# Fitting a minibinder to a putative GAF sensor protein

How does a small protein grip a surface that mixes oily side chains with charged ones? Covering nonpolar groups is generally favorable, but polar groups that lose their water need new partners. The site on this target, a putative GAF sensor protein from Armatimonadota, poses that problem across helix, strand and loop.

The target sequence is: MPGYNWSGVYRLEGDTLVLDEYVGAETDHTRIPVGRGVCGTAVAENKNQVVTDVRELSNYLACSAVTRSEIVVLIRDGERVLGQIDVDGHEVGAFDATDESFLERVAAVLAAHWD

The starting 94-residue minibinder is: MLSRVPGLAMRYTRRRGMPVLELFRGDSRLSISLERRRADDGSTDEVAIIRDARGREVDVDEAERQLRRERPRFSEREIELYVSILREIEDEAR

Predicted starting complex, target first:
Amino acid sequence: MPGYNWSGVYRLEGDTLVLDEYVGAETDHTRIPVGRGVCGTAVAENKNQVVTDVRELSNYLACSAVTRSEIVVLIRDGERVLGQIDVDGHEVGAFDATDESFLERVAAVLAAHWD
Amino acid sequence: MLSRVPGLAMRYTRRRGMPVLELFRGDSRLSISLERRRADDGSTDEVAIIRDARGREVDVDEAERQLRRERPRFSEREIELYVSILREIEDEAR
Repeated sequence: MPGYNWSGVYRLEGDTLVLDEYVGAETDHTRIPVGRGVCGTAVAENKNQVVTDVRELSNYLACSAVTRSEIVVLIRDGERVLGQIDVDGHEVGAFDATDESFLERVAAVLAAHWD
Repeated sequence: MLSRVPGLAMRYTRRRGMPVLELFRGDSRLSISLERRRADDGSTDEVAIIRDARGREVDVDEAERQLRRERPRFSEREIELYVSILREIEDEAR
């Protein structure tokens, strides 16, 4: 129970990430423009984001007062971004390359089942 | 057809420093976690452990059978997705 992370999937529709399924606290960030925040930056740069401490970012969209770290892993079909997995952590440094590698495998499955 | 994730609610976290993925539908829950276990030859294996909603270790075939027994709670597409995720993570543990 301690360390419950927010976990969700966004779908890229045009230039907007639209929240699909999630587990965790309700969020106001149900639609995020490309280029905004960690999630929008992941799409704009076409690169996963592993953020050790969100309070050190100038481009952070505050999803929750308890969030300290974040990992975003893109869901791709070839070079085309379909969406992303977004996981928030309550502790600084909750995520590293181990989490990124694990979530990339999950993202590949989601891409294969993406309609 | 729209590109959509078919009804997957998942929670990713770490437990004892290892990845854990929980897959949800209503009250039903499957989890898959990576654990380090000592093999008989003294080496350390990283193994994927799937647990059902009652906390029992199951293999992916038994997990699939359990999902299919919970119809209509899970659609065929949802079962295929969950099983594919479980198999992918098992392969990663190799």

All structures and binding effects here are computed, and none is measured in a laboratory. Mutations are always in the binder, and each variant is built on and compared with the incumbent, the best design so far.

## S3E, L81S and I85A

Would you expect S3E, L81S and I85A to loosen the binder's modelled hold? Yes, it loosens greatly.

In the incumbent, loop residue S3 hydrogen-bonds to the backbone of target D115. On the binder's second helix, L81 rests against target L110 and H113, and I85 against target V109. The variant has no reliable pose. Lost nonpolar bulk and an acid near target D115 are both plausible causes.

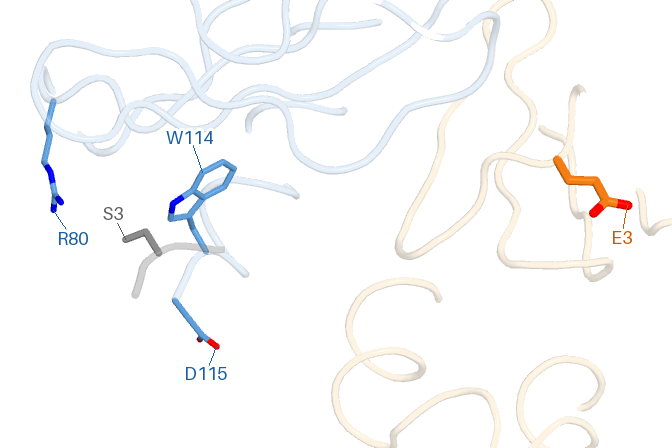
S3E is overlaid on the earlier pose near target R80, W114 and D115, with the old side chain gray, the new one orange and target residues blue. Dashes in these pictures mark polar contacts in a single prediction; a bond that most other predictions lack is treated as absent in the text.

## S3A, A9T and E88G

Is the variant with S3A, A9T and E88G predicted to bind more strongly? No, it appears to bind more weakly.

T9, on the binder's first strand, gains packing against target V23, but A3 loses the hydrogen bond to target D115. G88 gives up contact with target R105 and V109, salt bridge included. Glycine also tends to destabilize helices, though no single mutation can be blamed.

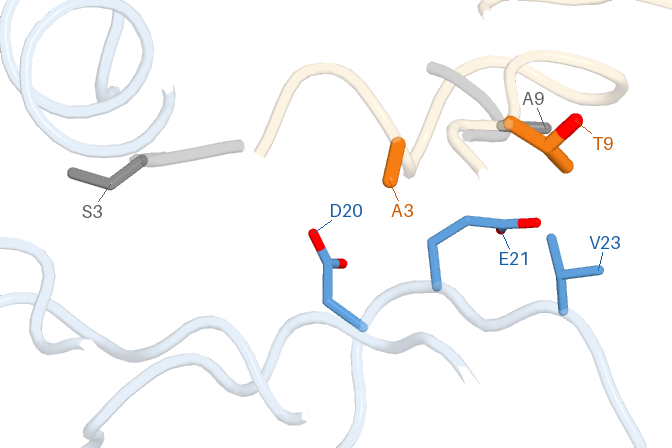
S3A and A9T appear near target D20, E21 and V23, with the old binder overlaid on the new pose.

## Y12L

Does Y12L enhance, reduce or preserve predicted affinity? It reduces it.

Y12, on the binder's first strand, nestles among target V87, F95, D99, F102 and L103. It hydrogen-bonds to target D99 and makes backbone hydrogen bonds with target N5 and S7. Leucine keeps much of the nonpolar packing and reaches target Y4, but loses F95 and those hydrogen bonds. A new bond from binder R14 to target Y4 evidently does not compensate.

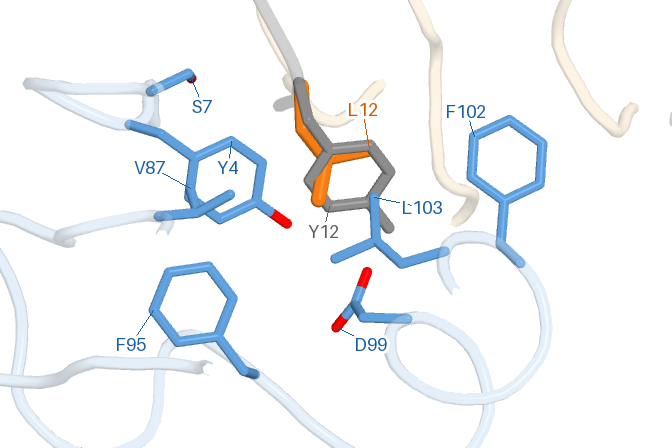
Y12L is shown among target Y4, S7, V87, F95, D99, F102 and L103.

## Y12F

Is it true that the Y12F variant and the incumbent are predicted to bind about equally? No, the variant does worse.

Phenylalanine keeps the ring but lacks the hydroxyl. The pose shifts, and the ring leaves target F95, D99 and F102 while picking up target Y4, I85 and V106. Binder M10 loses its packing, and binder R14 trades its salt bridge with target D96 for other contacts. The hydroxyl probably helps hold the strand in place.

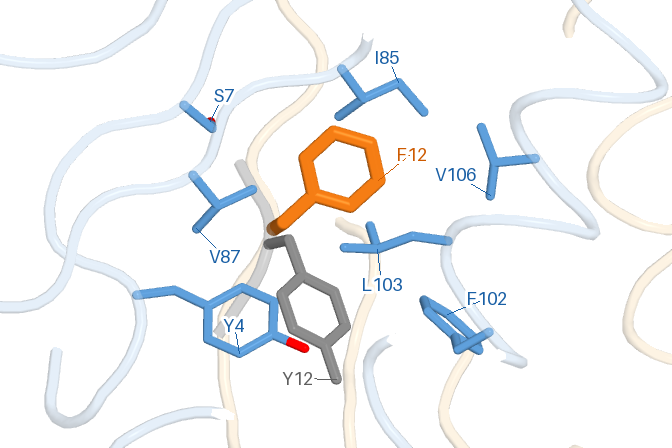
Y12F is shown with target Y4, S7, I85, V87, F102, L103 and V106.

## G7N

Should G7N weaken the computed grip on the target? No, the grip is essentially unchanged.

The binder's loop glycine only grazes target E21, and asparagine finds no lasting partner. A polar side chain left in water would be expected to add little.

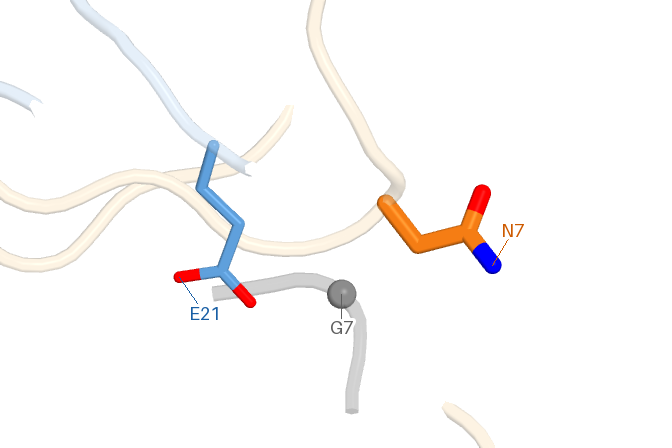
G7N is shown near target E21.

## E80Y, I85M and I89L

Do E80Y, I85M and I89L together give stronger predicted binding? No, it appears weaker.

All lie on the binder's second helix. Y80 now leans on target H113, M85 extends from target V109 to V106 and L110, and L89 adds target R105 and V106 to its contact with F102. However, binder L81 loses target L110, and binder E92 loses target R105. The new side chains may displace their neighbors, so added contacts need not mean a better fit.

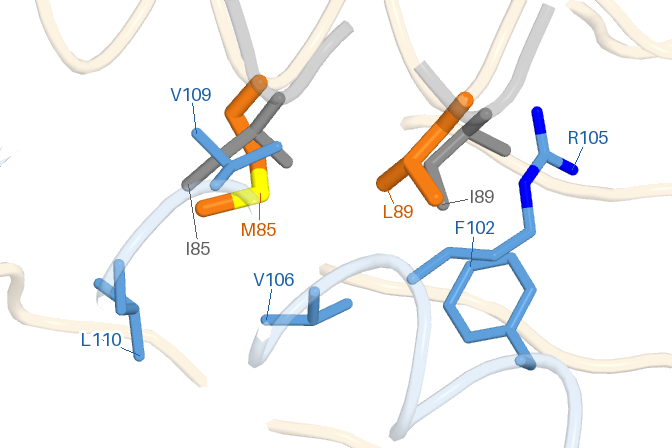
I85M and I89L are shown with target F102, R105, V106, V109 and L110.

## E80R

How would you classify E80R: as raising, lowering or sparing predicted affinity? It is neutral.

Glutamate and arginine alike merely brush target H113. This helix position probably lies too far toward the rim for its charge to matter.

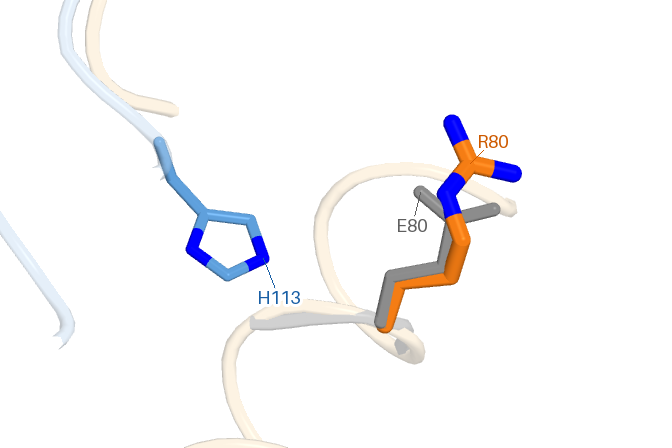
E80R is shown beside target H113.

## V5I, E80R and D91F

True or false: the variant with V5I, E80R and D91F should bind about as well as the incumbent? True, the predictions are about equal.

In the binder's loop, I5 keeps valine's contact with target W114 and adds D20. R80 again skims target H113. F91 loses aspartate's faint touch on target R105, although binder I89 now reaches that residue. The new ring has no steady partner, so it presumably buries little.

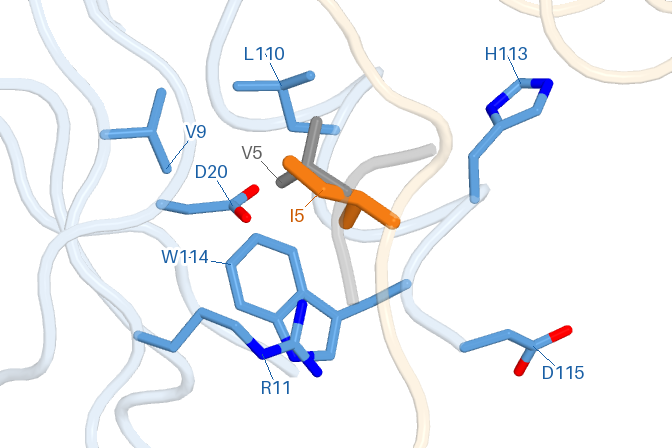
V5I is shown with target V9, R11, D20, L110, H113, W114 and D115.

## E88R

Would you expect E88R to loosen the modelled hold? No, the hold stays about the same.

The salt bridge to target R105 disappears, yet arginine still lies against target R105 and V109. Exposed salt bridges often contribute little, and the packing that both residues supply may matter more. That would fit the earlier variant containing G88, though other mutations cloud the comparison.

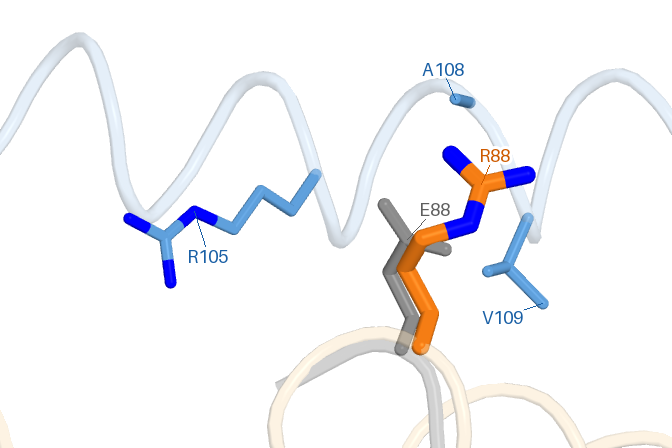
E88R is shown with target R105, A108 and V109.

## R4L

Is the R4L variant predicted to bind more tightly? No, it appears comparable.

The binder's loop arginine lies against target R11, whereas leucine meets target V9. One modest contact seems to replace another.

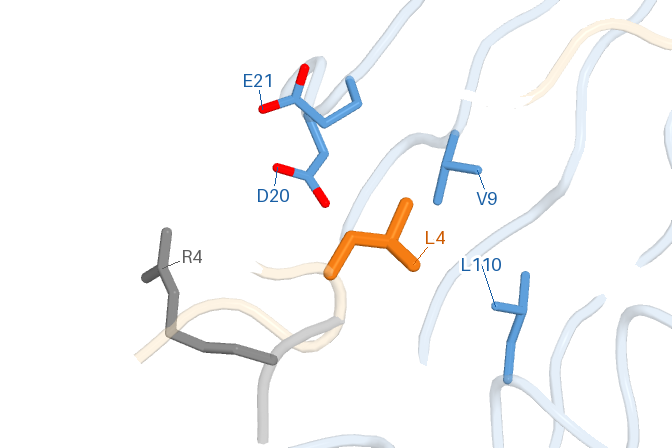
R4L appears near target V9, D20, E21 and L110, with the old binder overlaid on the new pose.

## Y12M

Is Y12M predicted to be affinity-enhancing, affinity-reducing or neutral? It is affinity-reducing.

Methionine keeps the backbone bond to target S7 and packs against target V87, F102 and L103, but loses N5, F95 and D99. Binder M10 slips off target I85, while binder R14 gains a bond to the backbone of target A94. Leucine, phenylalanine and methionine all lack a hydroxyl for target D99, which suggests that nonpolar filling alone is insufficient.

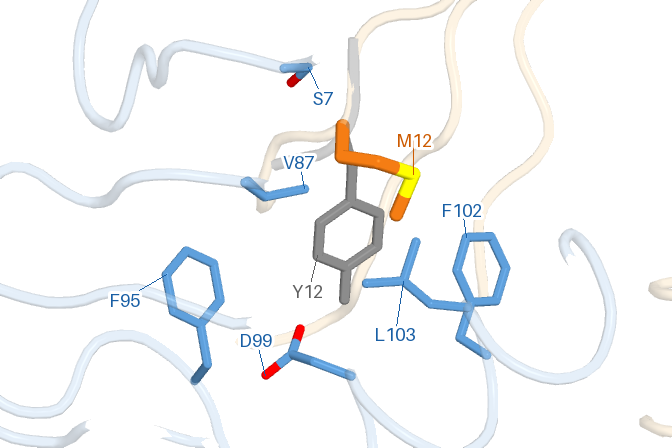
Y12M is shown among target S7, V87, F95, D99, F102 and L103.

## R11F, R77K and E80L

Is it fair to say that R11F, R77K and E80L leave predicted binding about level? Yes, it is about level.

On the binder's first strand, F11 keeps arginine's contact with target V23 and adds target M1 and N5. K77 preserves the salt bridge to target D115, and L80 scarcely reaches target H113. The contacts do not explain why the extra packing brings no gain.

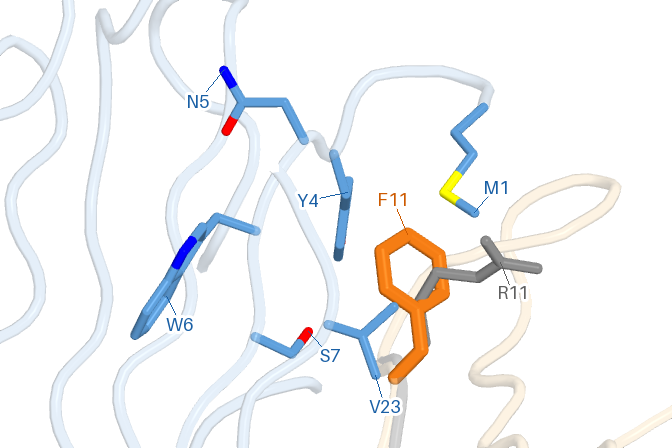
R11F is shown with target M1, Y4, N5, W6, S7 and V23.

## R4V, R11E and F24I

Should R4V, R11E and F24I slacken the computed grip? No, it is much as before.

Binder position 4 moves from target R11 to D115. On the binder's strands, E11 and I24 both still meet target V23. That valine seems to accept varied neighbors, provided they offer some hydrocarbon surface.

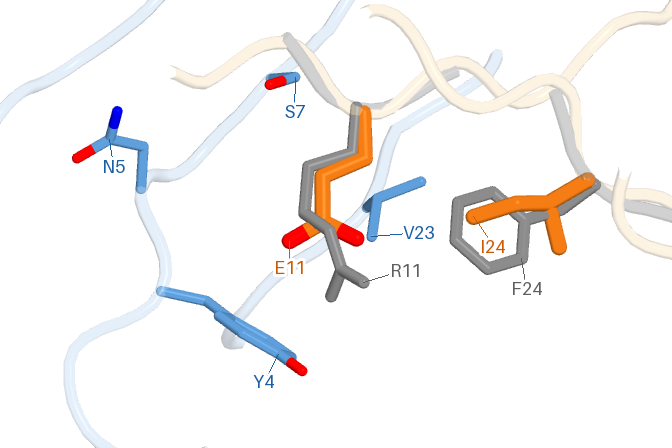
R11E and F24I are shown with target Y4, N5, S7 and V23.

## M1K, I85E and E92I

Does the variant with M1K, I85E and E92I bind more strongly in the prediction? No, it appears far weaker.

No dependable pose emerges. In the incumbent, binder M1 has no steady partner, E92 lies against target R105, and I85 covers target V109. Placing a charge against that nonpolar valine is the likeliest problem, although I85E is not tested alone.

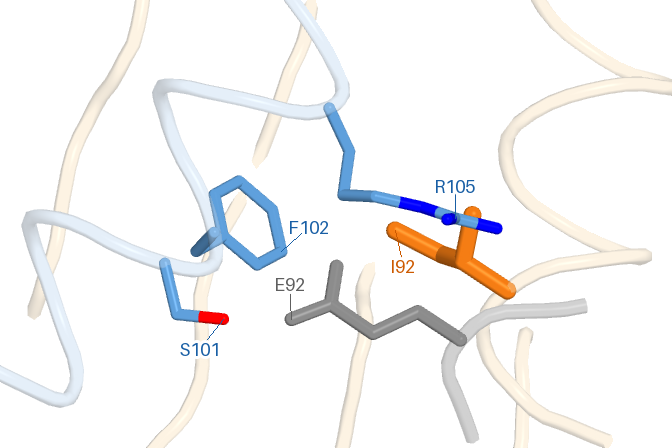
E92I is overlaid on the earlier pose near target S101, F102 and R105.

## A93Y

Where does A93Y fall: higher, lower or unchanged predicted affinity? Higher, and this variant becomes the incumbent.

Alanine, in the binder's terminal loop, makes no lasting contact. Tyrosine packs against target F102 and hydrogen-bonds to its backbone. Binder L8 also gains target L110, and binder I89 gains target R105. The benefit belongs to this lone mutation, probably because it both covers an aromatic surface and supplies a polar partner.

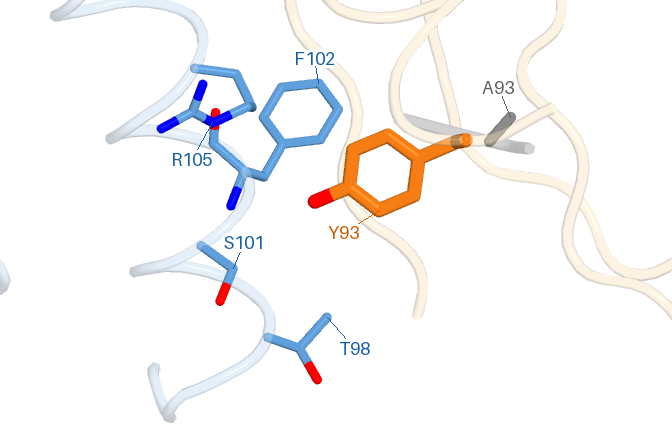
A93Y is shown with target T98, S101, F102 and R105.

## P6L, L81I and E92A

True or false: adding P6L, L81I and E92A leaves predicted binding about equal to the incumbent's? False, the variant does better, and these mutations are kept alongside A93Y.

The binder's loop proline has no steady contact, but L6 packs against target V9 and L110 and makes a backbone hydrogen bond with target D20. Unlike proline, leucine has a backbone NH to donate. I81 keeps target H113 but leaves L110, and A92 still meets target R105. Binder R4 gains target E21, while binder L8 and M10 lose their packing. P6L is a plausible source of the gain, but it is not isolated.

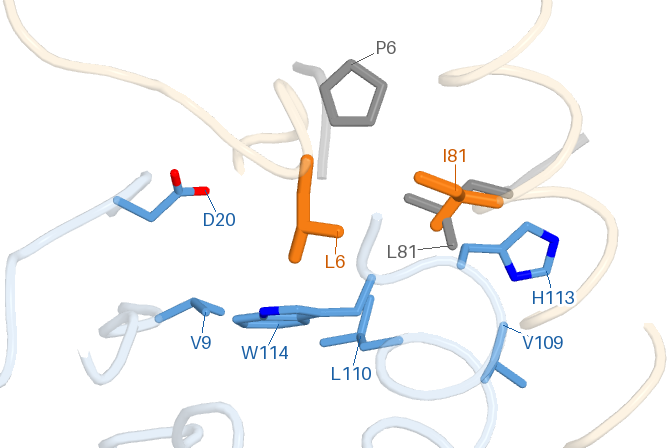
P6L and L81I are shown with target V9, D20, V109, L110, H113 and W114.

## The resulting design

The best design carries P6L, L81I, E92A and A93Y. It is predicted to bind far better than the starting design, with a confidently modelled interface.

Its sequence is: MLSRVLGLAMRYTRRRGMPVLELFRGDSRLSISLERRRADDGSTDEVAIIRDARGREVDVDEAERQLRRERPRFSEREIEIYVSILREIEDAYR

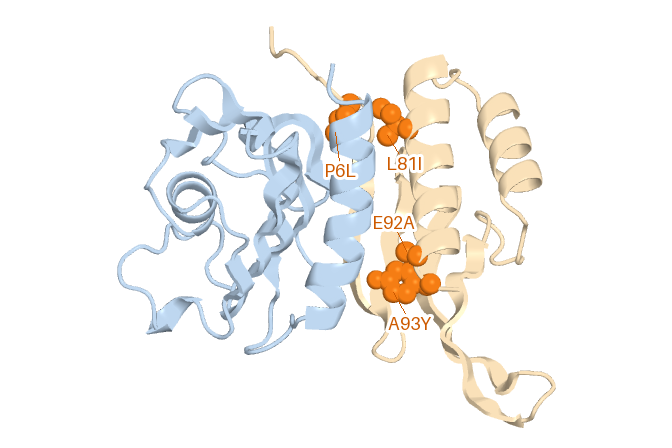
The final complex shows the target in pale blue and the binder in pale orange, with side chains that differ from the start as orange spheres.

## What this target wants from a binder

The predictions favor tyrosine at binder position 12, with its ring among target V87, F102 and L103 and a hydrogen bond to target D99. Nearby, binder R14 pairs with target D96 and D99.

They also favor nonpolar cover along the target helix. Binder P19, L21, L34 and I89 surround target F102, and tyrosine at position 93 adds packing and a hydrogen bond there. Binder I85 covers target V106 and V109, while leucine or isoleucine at position 81 meets target H113. Leucine at binder position 6 appears to suit target V9 and L110, though that evidence comes from combined mutations.

Binder positions 4, 7, 11 and 80 tolerate the changes tried, and position 88 accepts a long side chain of either charge. The predictions argue against replacing binder Y12 with a purely nonpolar residue. Less certainly, they discourage small or charged residues at position 85, serine at 81, glycine at 88, and reshaping several packed helix positions at once.